Nanobody edits against a DUF2789 domain-containing protein

A valine sits on a helix of this DUF2789 domain-containing protein, about a turn beyond an aspartate and a glutamate, placing a greasy side chain beside negative charge. The binder addressing this site was a 122-residue nanobody, numbered here sequentially along its chain. All structures and effects on binding were computed, and none was tested experimentally.

Target sequence: MDLPNPSLTGLFDQLGLDSDEASIQKFIAEHQLDQDTKLIDAPFWSDQQRSFLKEELHSDAEWAPIVDELNVALHPQA

Starting nanobody: QVQLQESGGGLVQAGGSLRLSCAASGTISGISGTGWYRQAPGKEREFVATITSSGYILYADSVKGRFTISRDNAKNTVYLQMNSLKPEDTAVYYCAVYIRVGVGNYDFDIYWGQGTQVTVSS

In silico complex, binder last:
């Protein structure tokens, strides 16, 4: 399956999560991280999701910024 | 090194409006988002709003429907339009930018502005 254009919706699709706007907003609201918890260490990732983020997307020039965006959104209490 | 300049604060009566600006200059590569935070006397700094580099927007529940964050990329400036202001909105408002740290660890540093005072009188 080809990866979609890089977007937050596309990232959620690749992680196997509901990717409509309301579902993304709910995920972010329910999974806020304190400033000391790194994105990749968050307890709510499955092993497959964590591996995908660490192994598939970390060096992808188009997708890494999208993951950075999610990381920012999950740390509102910075 | 990134430099942030907030402006637009001031004194306003309840029900009024203010527009804050956060202009970024210097080395601005790697910015993943820009946020507004506020700190009232005797309280912890609290999140107000964030706009990410691709345009995803988040608001604190206390400001939804009253505040609007927006960005002008040509000016490297992020705005916070604050409407229907209340005395409890009184605080120093800080601009913050989130800058990516390294590849592969998905971490960021936060760079803060000096703050701009907003005072809402009843």
């Amino acid at each position: 399956m080809d990866l979609p254009n890089p977007s937050l919706t596309g990232l959620f699709d690749q992680l196997g999560l509901d990717s409509d706007e309301a579902s993304i907003q709910k995920f972010i609201a329910e999974h806020q991280l304190d400033q000391d918890t790194k994105l990749i260490d968050a307890p709510f990732w499955s092993d497959q999701q964590r591996s995908f983020l660490k192994e598939e997307l970390h060096s992808d020039a188009e997708w890494a910024p999208i993951v950075d965006e999610l990381n920012v959104a999950l740390h509102p209490q910075a | 090194q990134v430099q942030l300049q907030e402006s637009g604060g001031g004194l306003v009566q309840a029900g009024g409006s203010l527009r804050l600006s956060c202009a970024a200059s210097g080395t601005i590569s790697g910015i993943s988002g820009t946020g507004w935070y506020r700190q009232a006397p005797g309280k912890e700094r609290e999140f107000v709003a964030t706009i990410t580099s691709s345009g995803y927007i988040l608001y604190a529940d206390s400001v939804k429907g009253r505040f609007t964050i927006s960005r002008d990329n040509a000016k490297n400036t992020v705005y916070l339009q604050m409407n229907s202001l209340k005395p409890e909105d009184t605080a120093v408002y800080y601009c913050a930018v989130y800058i990516r740290v390294g590849v592969g660890n998905y971490d960021f540093d936060i760079y803060w502005g000096q703050g701009t005072q907003v005072t809402v009188s009843s």

Each variant was built on the best design so far, called the template. The first edit, S32L, replaced a CDR1 serine that lay against the target's Asp68. Predicted binding was stronger than the starting design's. Leu32 kept that contact and reached the target's Val72, probably helping by covering nonpolar surface beyond a serine's reach. In CDR2, Tyr56 and the backbone of Ile57 also gained hydrogen bonds to the target's Gln25. This variant became the template.

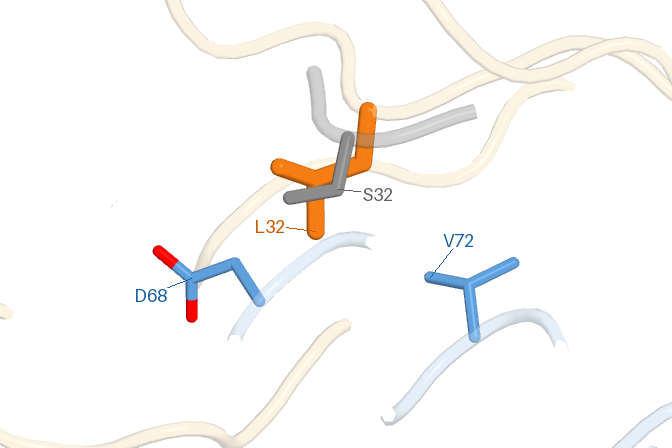
S32L beside the target's Asp68 and Val72, with the old side chain gray, the new one orange and target residues blue. These views use one predicted model apiece and draw its polar contacts as dashes; only those that persist from model to model count as bonds in the text.

D107L changed the CDR3 aspartate that formed a salt bridge with the target's Lys38. Modelled with the target, the variant appeared a far weaker binder and could not be placed reliably. Leucine offers a lysine no countercharge, so the lost bridge was the likely cause, and Asp107 stayed.

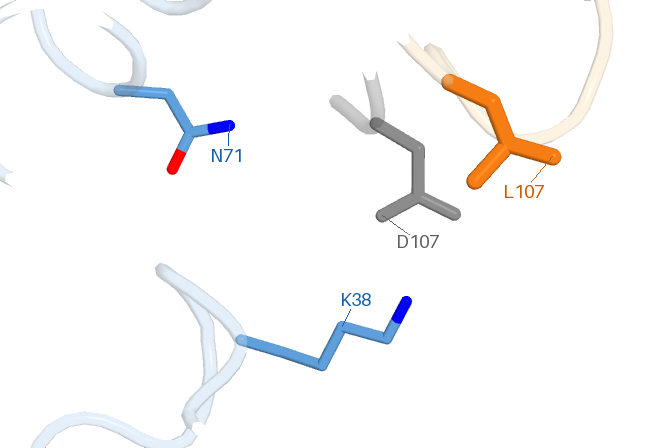
D107L, laid onto the template's pose, near the target's Lys38 and Asn71.

T52I and I57H came together in CDR2. Thr52 had touched and hydrogen-bonded to the target's Glu69, while Ile57 bonded to Gln25 through its backbone. Predicted affinity rose. Ile52 gave up the hydrogen bond but lay across Glu69, Val72 and Ala73, and His57 kept the backbone bond while adding packing against Gln25. Wider nonpolar coverage may have outweighed the lost bond, though neither edit could be credited alone. Both entered the template.

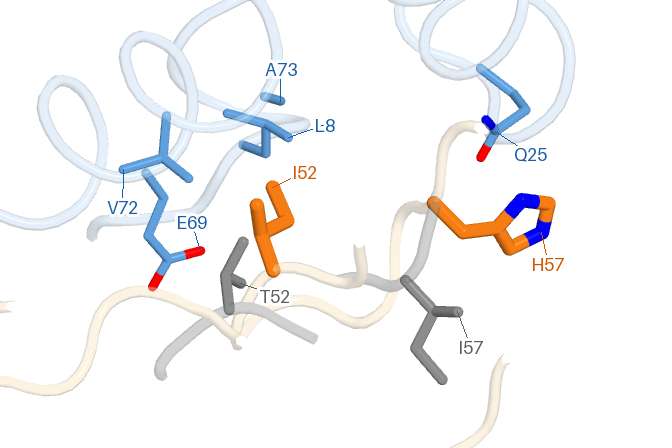
T52I and I57H with the target's Leu8, Gln25, Glu69, Val72 and Ala73.

Y56I and Y98D replaced two tyrosines. Tyr56 had spread over the target's Leu8, Glu21, Ile24, Gln25 and Ile28, and Tyr98 in CDR3 had rested on Val72. This variant's computed binding was far weaker than the template's, with no dependable pose. Either shrinking the broad ring or putting a charge against valine could have been responsible, and both tyrosines were retained.

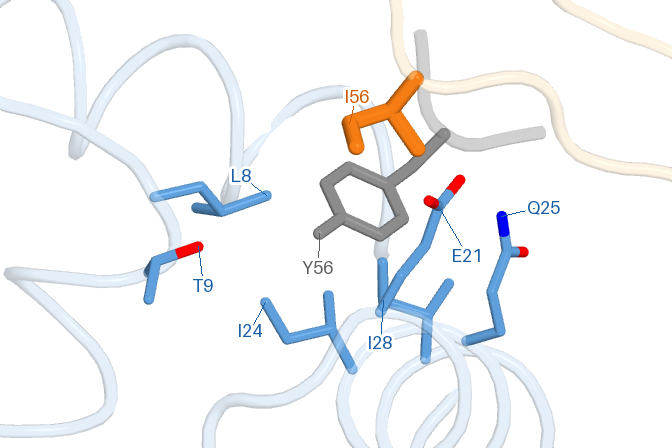
Y56I with the target's Leu8, Thr9, Glu21, Ile24, Gln25 and Ile28.

R100M and F108M both fell in CDR3. Arg100 had touched the target's Pro65 and formed a salt bridge with Asp68, while Phe108 covered Asn71, Val72 and His75. In the model, the variant seemed a weaker binder and was set aside. Met100 kept the packing without the charge pair, and Met108 reached only Val72. Either loss could explain the decline, which new contacts from the binder's Val103 and Trp112 did not offset.

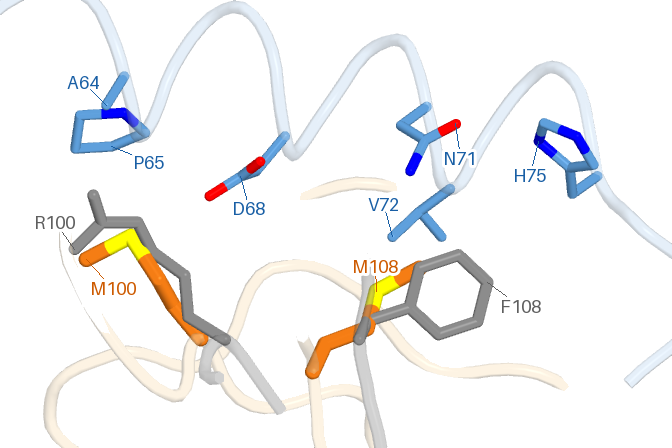
R100M and F108M with the target's Ala64, Pro65, Asp68, Asn71, Val72 and His75.

Y56G and L58I altered the tyrosine on the target's Leu8, Ile24 and Ile28 patch and the CDR2 leucine touching Ile28, Ala29, Gln32 and Pro76. Predicted affinity fell sharply, leaving the template unchanged. Gly56 made no lasting contact, and Ile58 touched Ile28 and Ala73. Uncovering the patch was probably costly, although the altered packing at position 58 may have contributed.

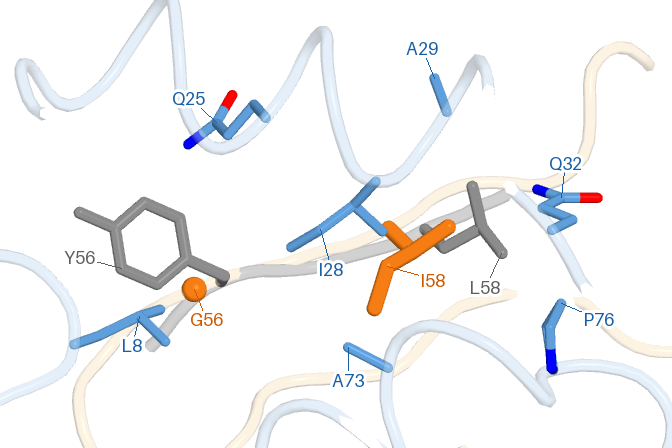
L58I and Y56G with the target's Leu8, Gln25, Ile28, Ala29, Gln32, Ala73 and Pro76.

Y56W and Y106Q paired that same CDR2 position with one in CDR3. Tyr106 had packed against the target's Ile40, His58 and Val67, hydrogen-bonded to the backbone of Leu53 and His58, and bonded through its own backbone to Asn71. Binding was predicted to be much weaker, and neither edit was kept. Trp56 preserved most of the tyrosine's contacts but missed Ile28. Gln106 still held Asn71 but shifted toward Lys38, bonding to the backbone of Leu39 and Ile40. Glutamine may have been a poor substitute for a ring among nonpolar residues, though the tryptophan's share was unresolved.

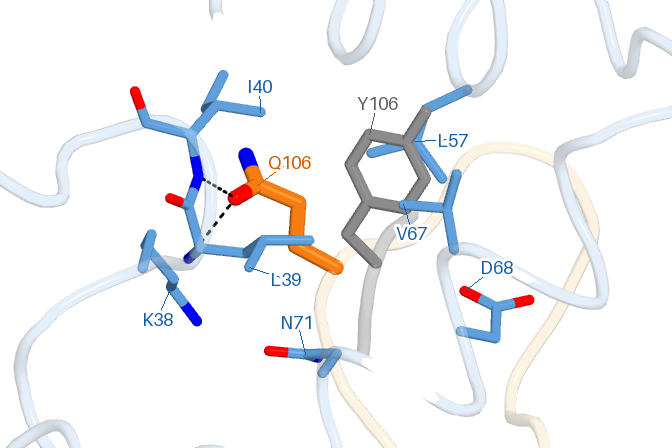
Y106Q with the target's Lys38, Leu39, Ile40, Leu57, Val67, Asp68 and Asn71.

Y98L and G104L replaced the tyrosine on the target's Val72 and a CDR3 glycine that grazed His58. The modelled complex suggested a weaker binder, so the template stood. Leu98 still touched Val72, and Leu104 gained packing and a backbone hydrogen bond with His58, while the binder's Phe108 lost Asn71. These contacts did not readily explain the decline.

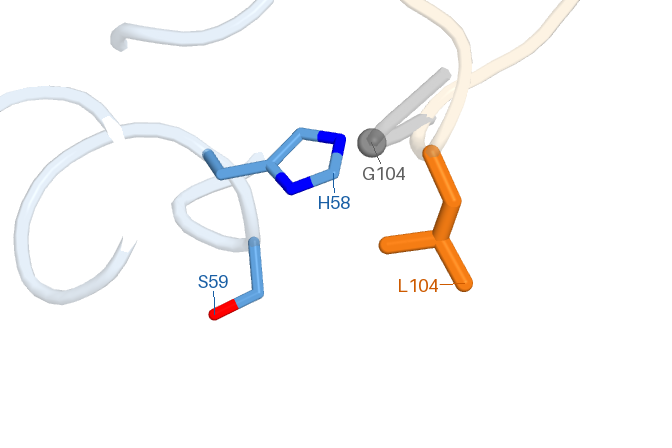
G104L beside the target's His58 and Ser59.

I52L and Y56G changed the isoleucine spanning the target's Glu69, Val72 and Ala73 and again removed the ring from the Leu8 patch. Computed affinity went down, and the pair was dropped. Leu52 missed Ala73, and Gly56 again had no stable partner. The bare patch was a plausible cause, but the penalty was smaller than with Y56G and L58I, so the accompanying edit apparently mattered too.

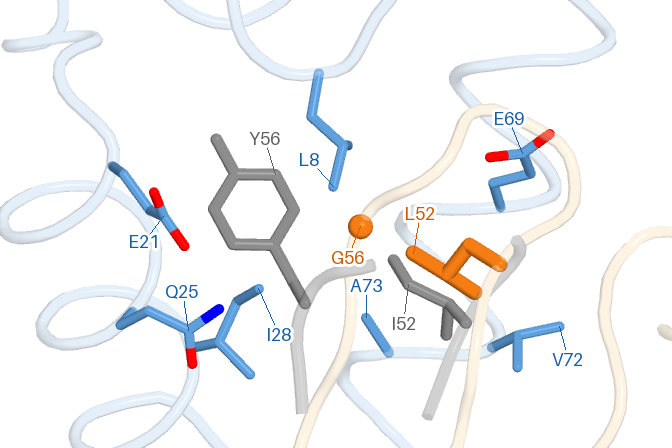
I52L and Y56G with the target's Leu8, Glu21, Gln25, Ile28, Glu69, Val72 and Ala73.

I52K put a lysine, on its own, where isoleucine had lain across the target's Glu69, Val72 and Ala73. Predicted binding was far weaker than the template's, and no trustworthy pose emerged. Despite the nearby glutamate, a long charged side chain probably fitted badly against valine and alanine. Ile52 remained.

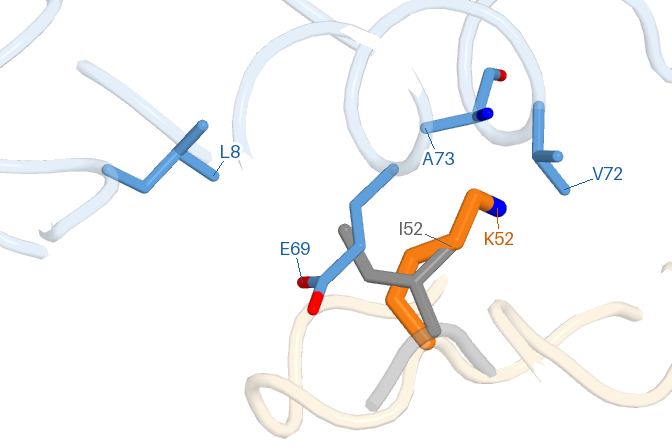
I52K, laid onto the template's pose, with the target's Leu8, Glu69, Val72 and Ala73.

I52G and Y106L removed that isoleucine's side chain and replaced the tyrosine bonded to the backbone of the target's Leu53 and His58. As modelled, this was seemingly a much weaker binder, and it was discarded. Gly52 lost steady contact. Leu106 touched Leu39, Leu57 and Asn71 but had no hydroxyl for those backbone bonds, and the binder's Tyr56 slipped off Glu21, Ile24 and Gln25. Both loops probably lost support.

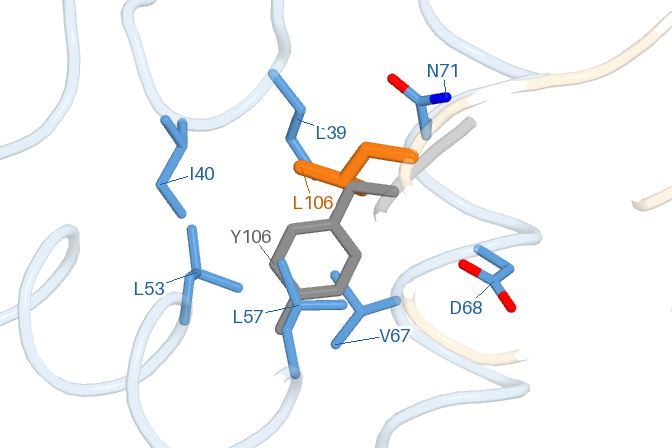
Y106L with the target's Leu39, Ile40, Leu53, Leu57, Val67, Asp68 and Asn71.

Y98M and G104H returned to the tyrosine on the target's Val72 and the glycine skimming His58. Predicted affinity increased, and this variant became the template. Met98 kept Val72 and His104 made no persistent contact, but the binder's Tyr106 gained packing against Leu39, Ala64 and Asn71. The benefit may have come indirectly from a better seated CDR3, and could not be assigned to either edit.

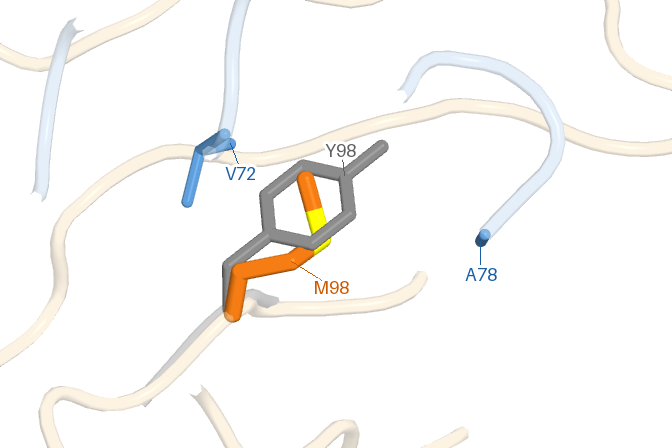
Y98M with the target's Val72 and Ala78.

Y106N and D107T replaced that extensively packed tyrosine and the aspartate paired with the target's Lys38. The computed binding proved far weaker, and neither was carried forward. Asn106 kept the backbone bond to Asn71 but packed only against Leu57, and Thr107 merely brushed Asn71. Losing the ring and the salt bridge together probably loosened CDR3.

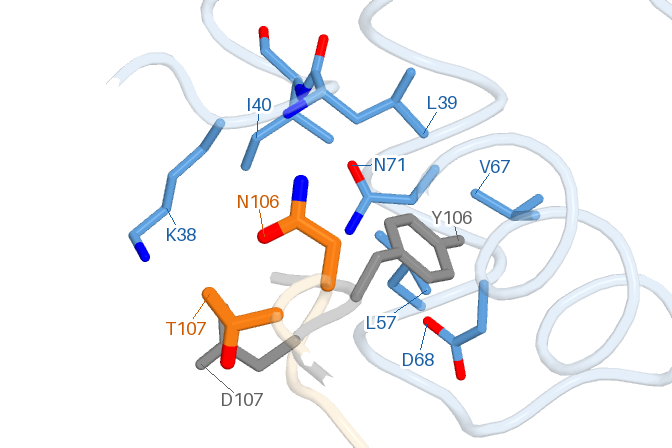
Y106N and D107T with the target's Lys38, Leu39, Ile40, Leu57, Val67, Asp68 and Asn71.

D109Y and I110V changed a CDR3 aspartate with no regular partner and an isoleucine resting on the target's Ala78. In the modelled complex, the variant seemed to bind about as well as the template, which was retained. Tyr109 found no partner either, and Val110 scarcely reached Ala78. Both positions looked peripheral, although the binder's Tyr106 lost some packing.

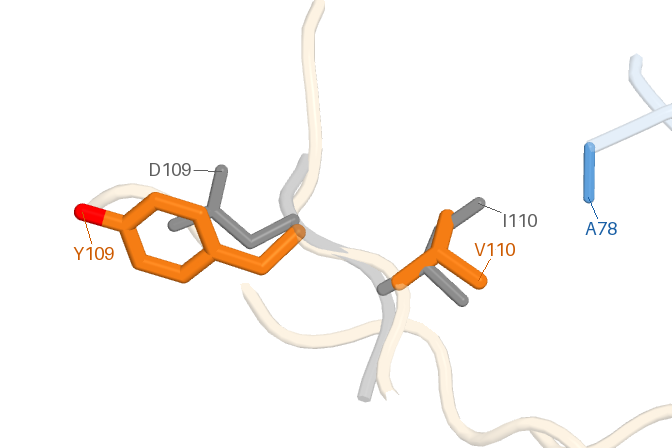
I110V and D109Y near the target's Ala78.

I52P and S53T altered the isoleucine over the target's Glu69, Val72 and Ala73 and the neighboring serine, which only glanced off Glu69. Predicted affinity dropped steeply, with no reliable placement of the binder, and the template stayed. Proline restricts the backbone and may have distorted CDR2, though the threonine's effect was not separated.

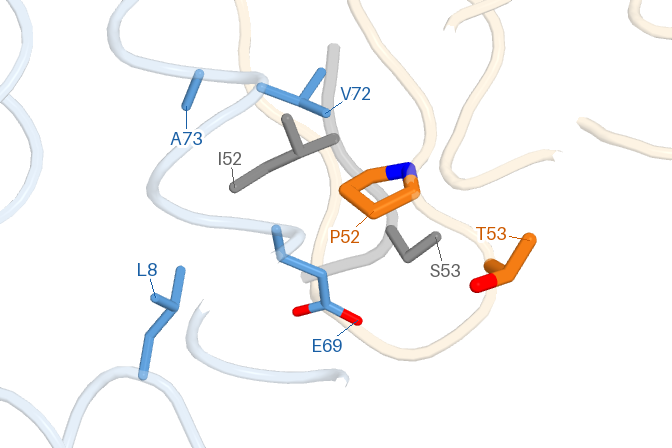
I52P and S53T with the target's Leu8, Glu69, Val72 and Ala73.

L58H and I110V replaced the leucine touching the target's Ala29, Gln32 and Pro76 and the isoleucine on Ala78. Predicted binding was on par with the template's, and the edits were not adopted. The binder's His58 touched and hydrogen-bonded to Gln32, perhaps compensating for lost packing, while Val110 still met Ala78.

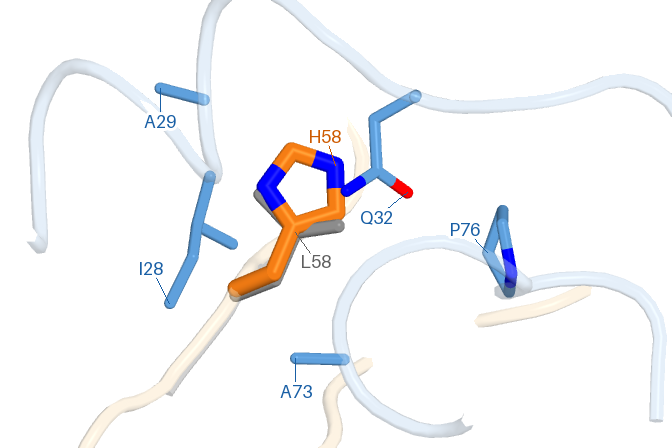
L58H with the target's Ile28, Ala29, Gln32, Ala73 and Pro76.

The best design overall carried S32L, T52I, I57H, Y98M and G104H. Its interface was modelled with confidence, and its predicted binding was far stronger than the starting nanobody's.

Final sequence: QVQLQESGGGLVQAGGSLRLSCAASGTISGILGTGWYRQAPGKEREFVATIISSGYHLYADSVKGRFTISRDNAKNTVYLQMNSLKPEDTAVYYCAVMIRVGVHNYDFDIYWGQGTQVTVSS

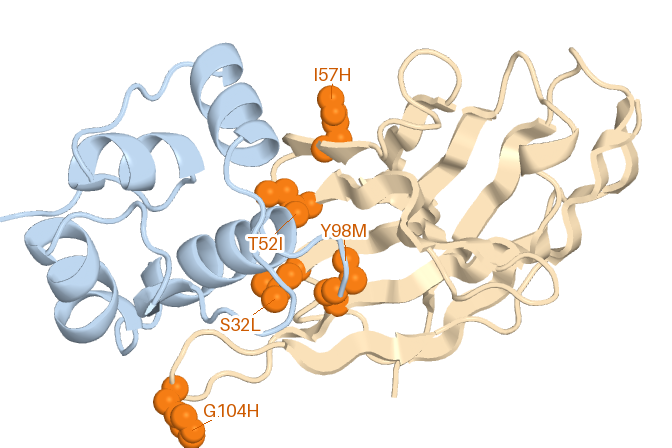
The final complex, with the target pale blue, the binder pale orange and side chains that differ from the start as orange spheres.

For this target, the predictions favor nonpolar coverage around Val72, supplied by the binder's Leu32, Ile52, Met98 and Phe108. They favor tyrosine at position 56, over the target's Leu8, Ile24 and Ile28, and at position 106, where a ring packs among nonpolar residues and a hydroxyl can reach the target's backbone. Both tyrosines were changed only alongside other edits, but every such variant fared worse. Charge appears useful where it is paired, with the binder's Asp107 against Lys38 and, less directly shown, Arg100 against Asp68. Positions 109 and 110 seem tolerant, as does histidine at 58. The models argue against lysine at position 52 and probably glycine or proline there, against smaller side chains at 56 and 106, and against giving up either salt bridge.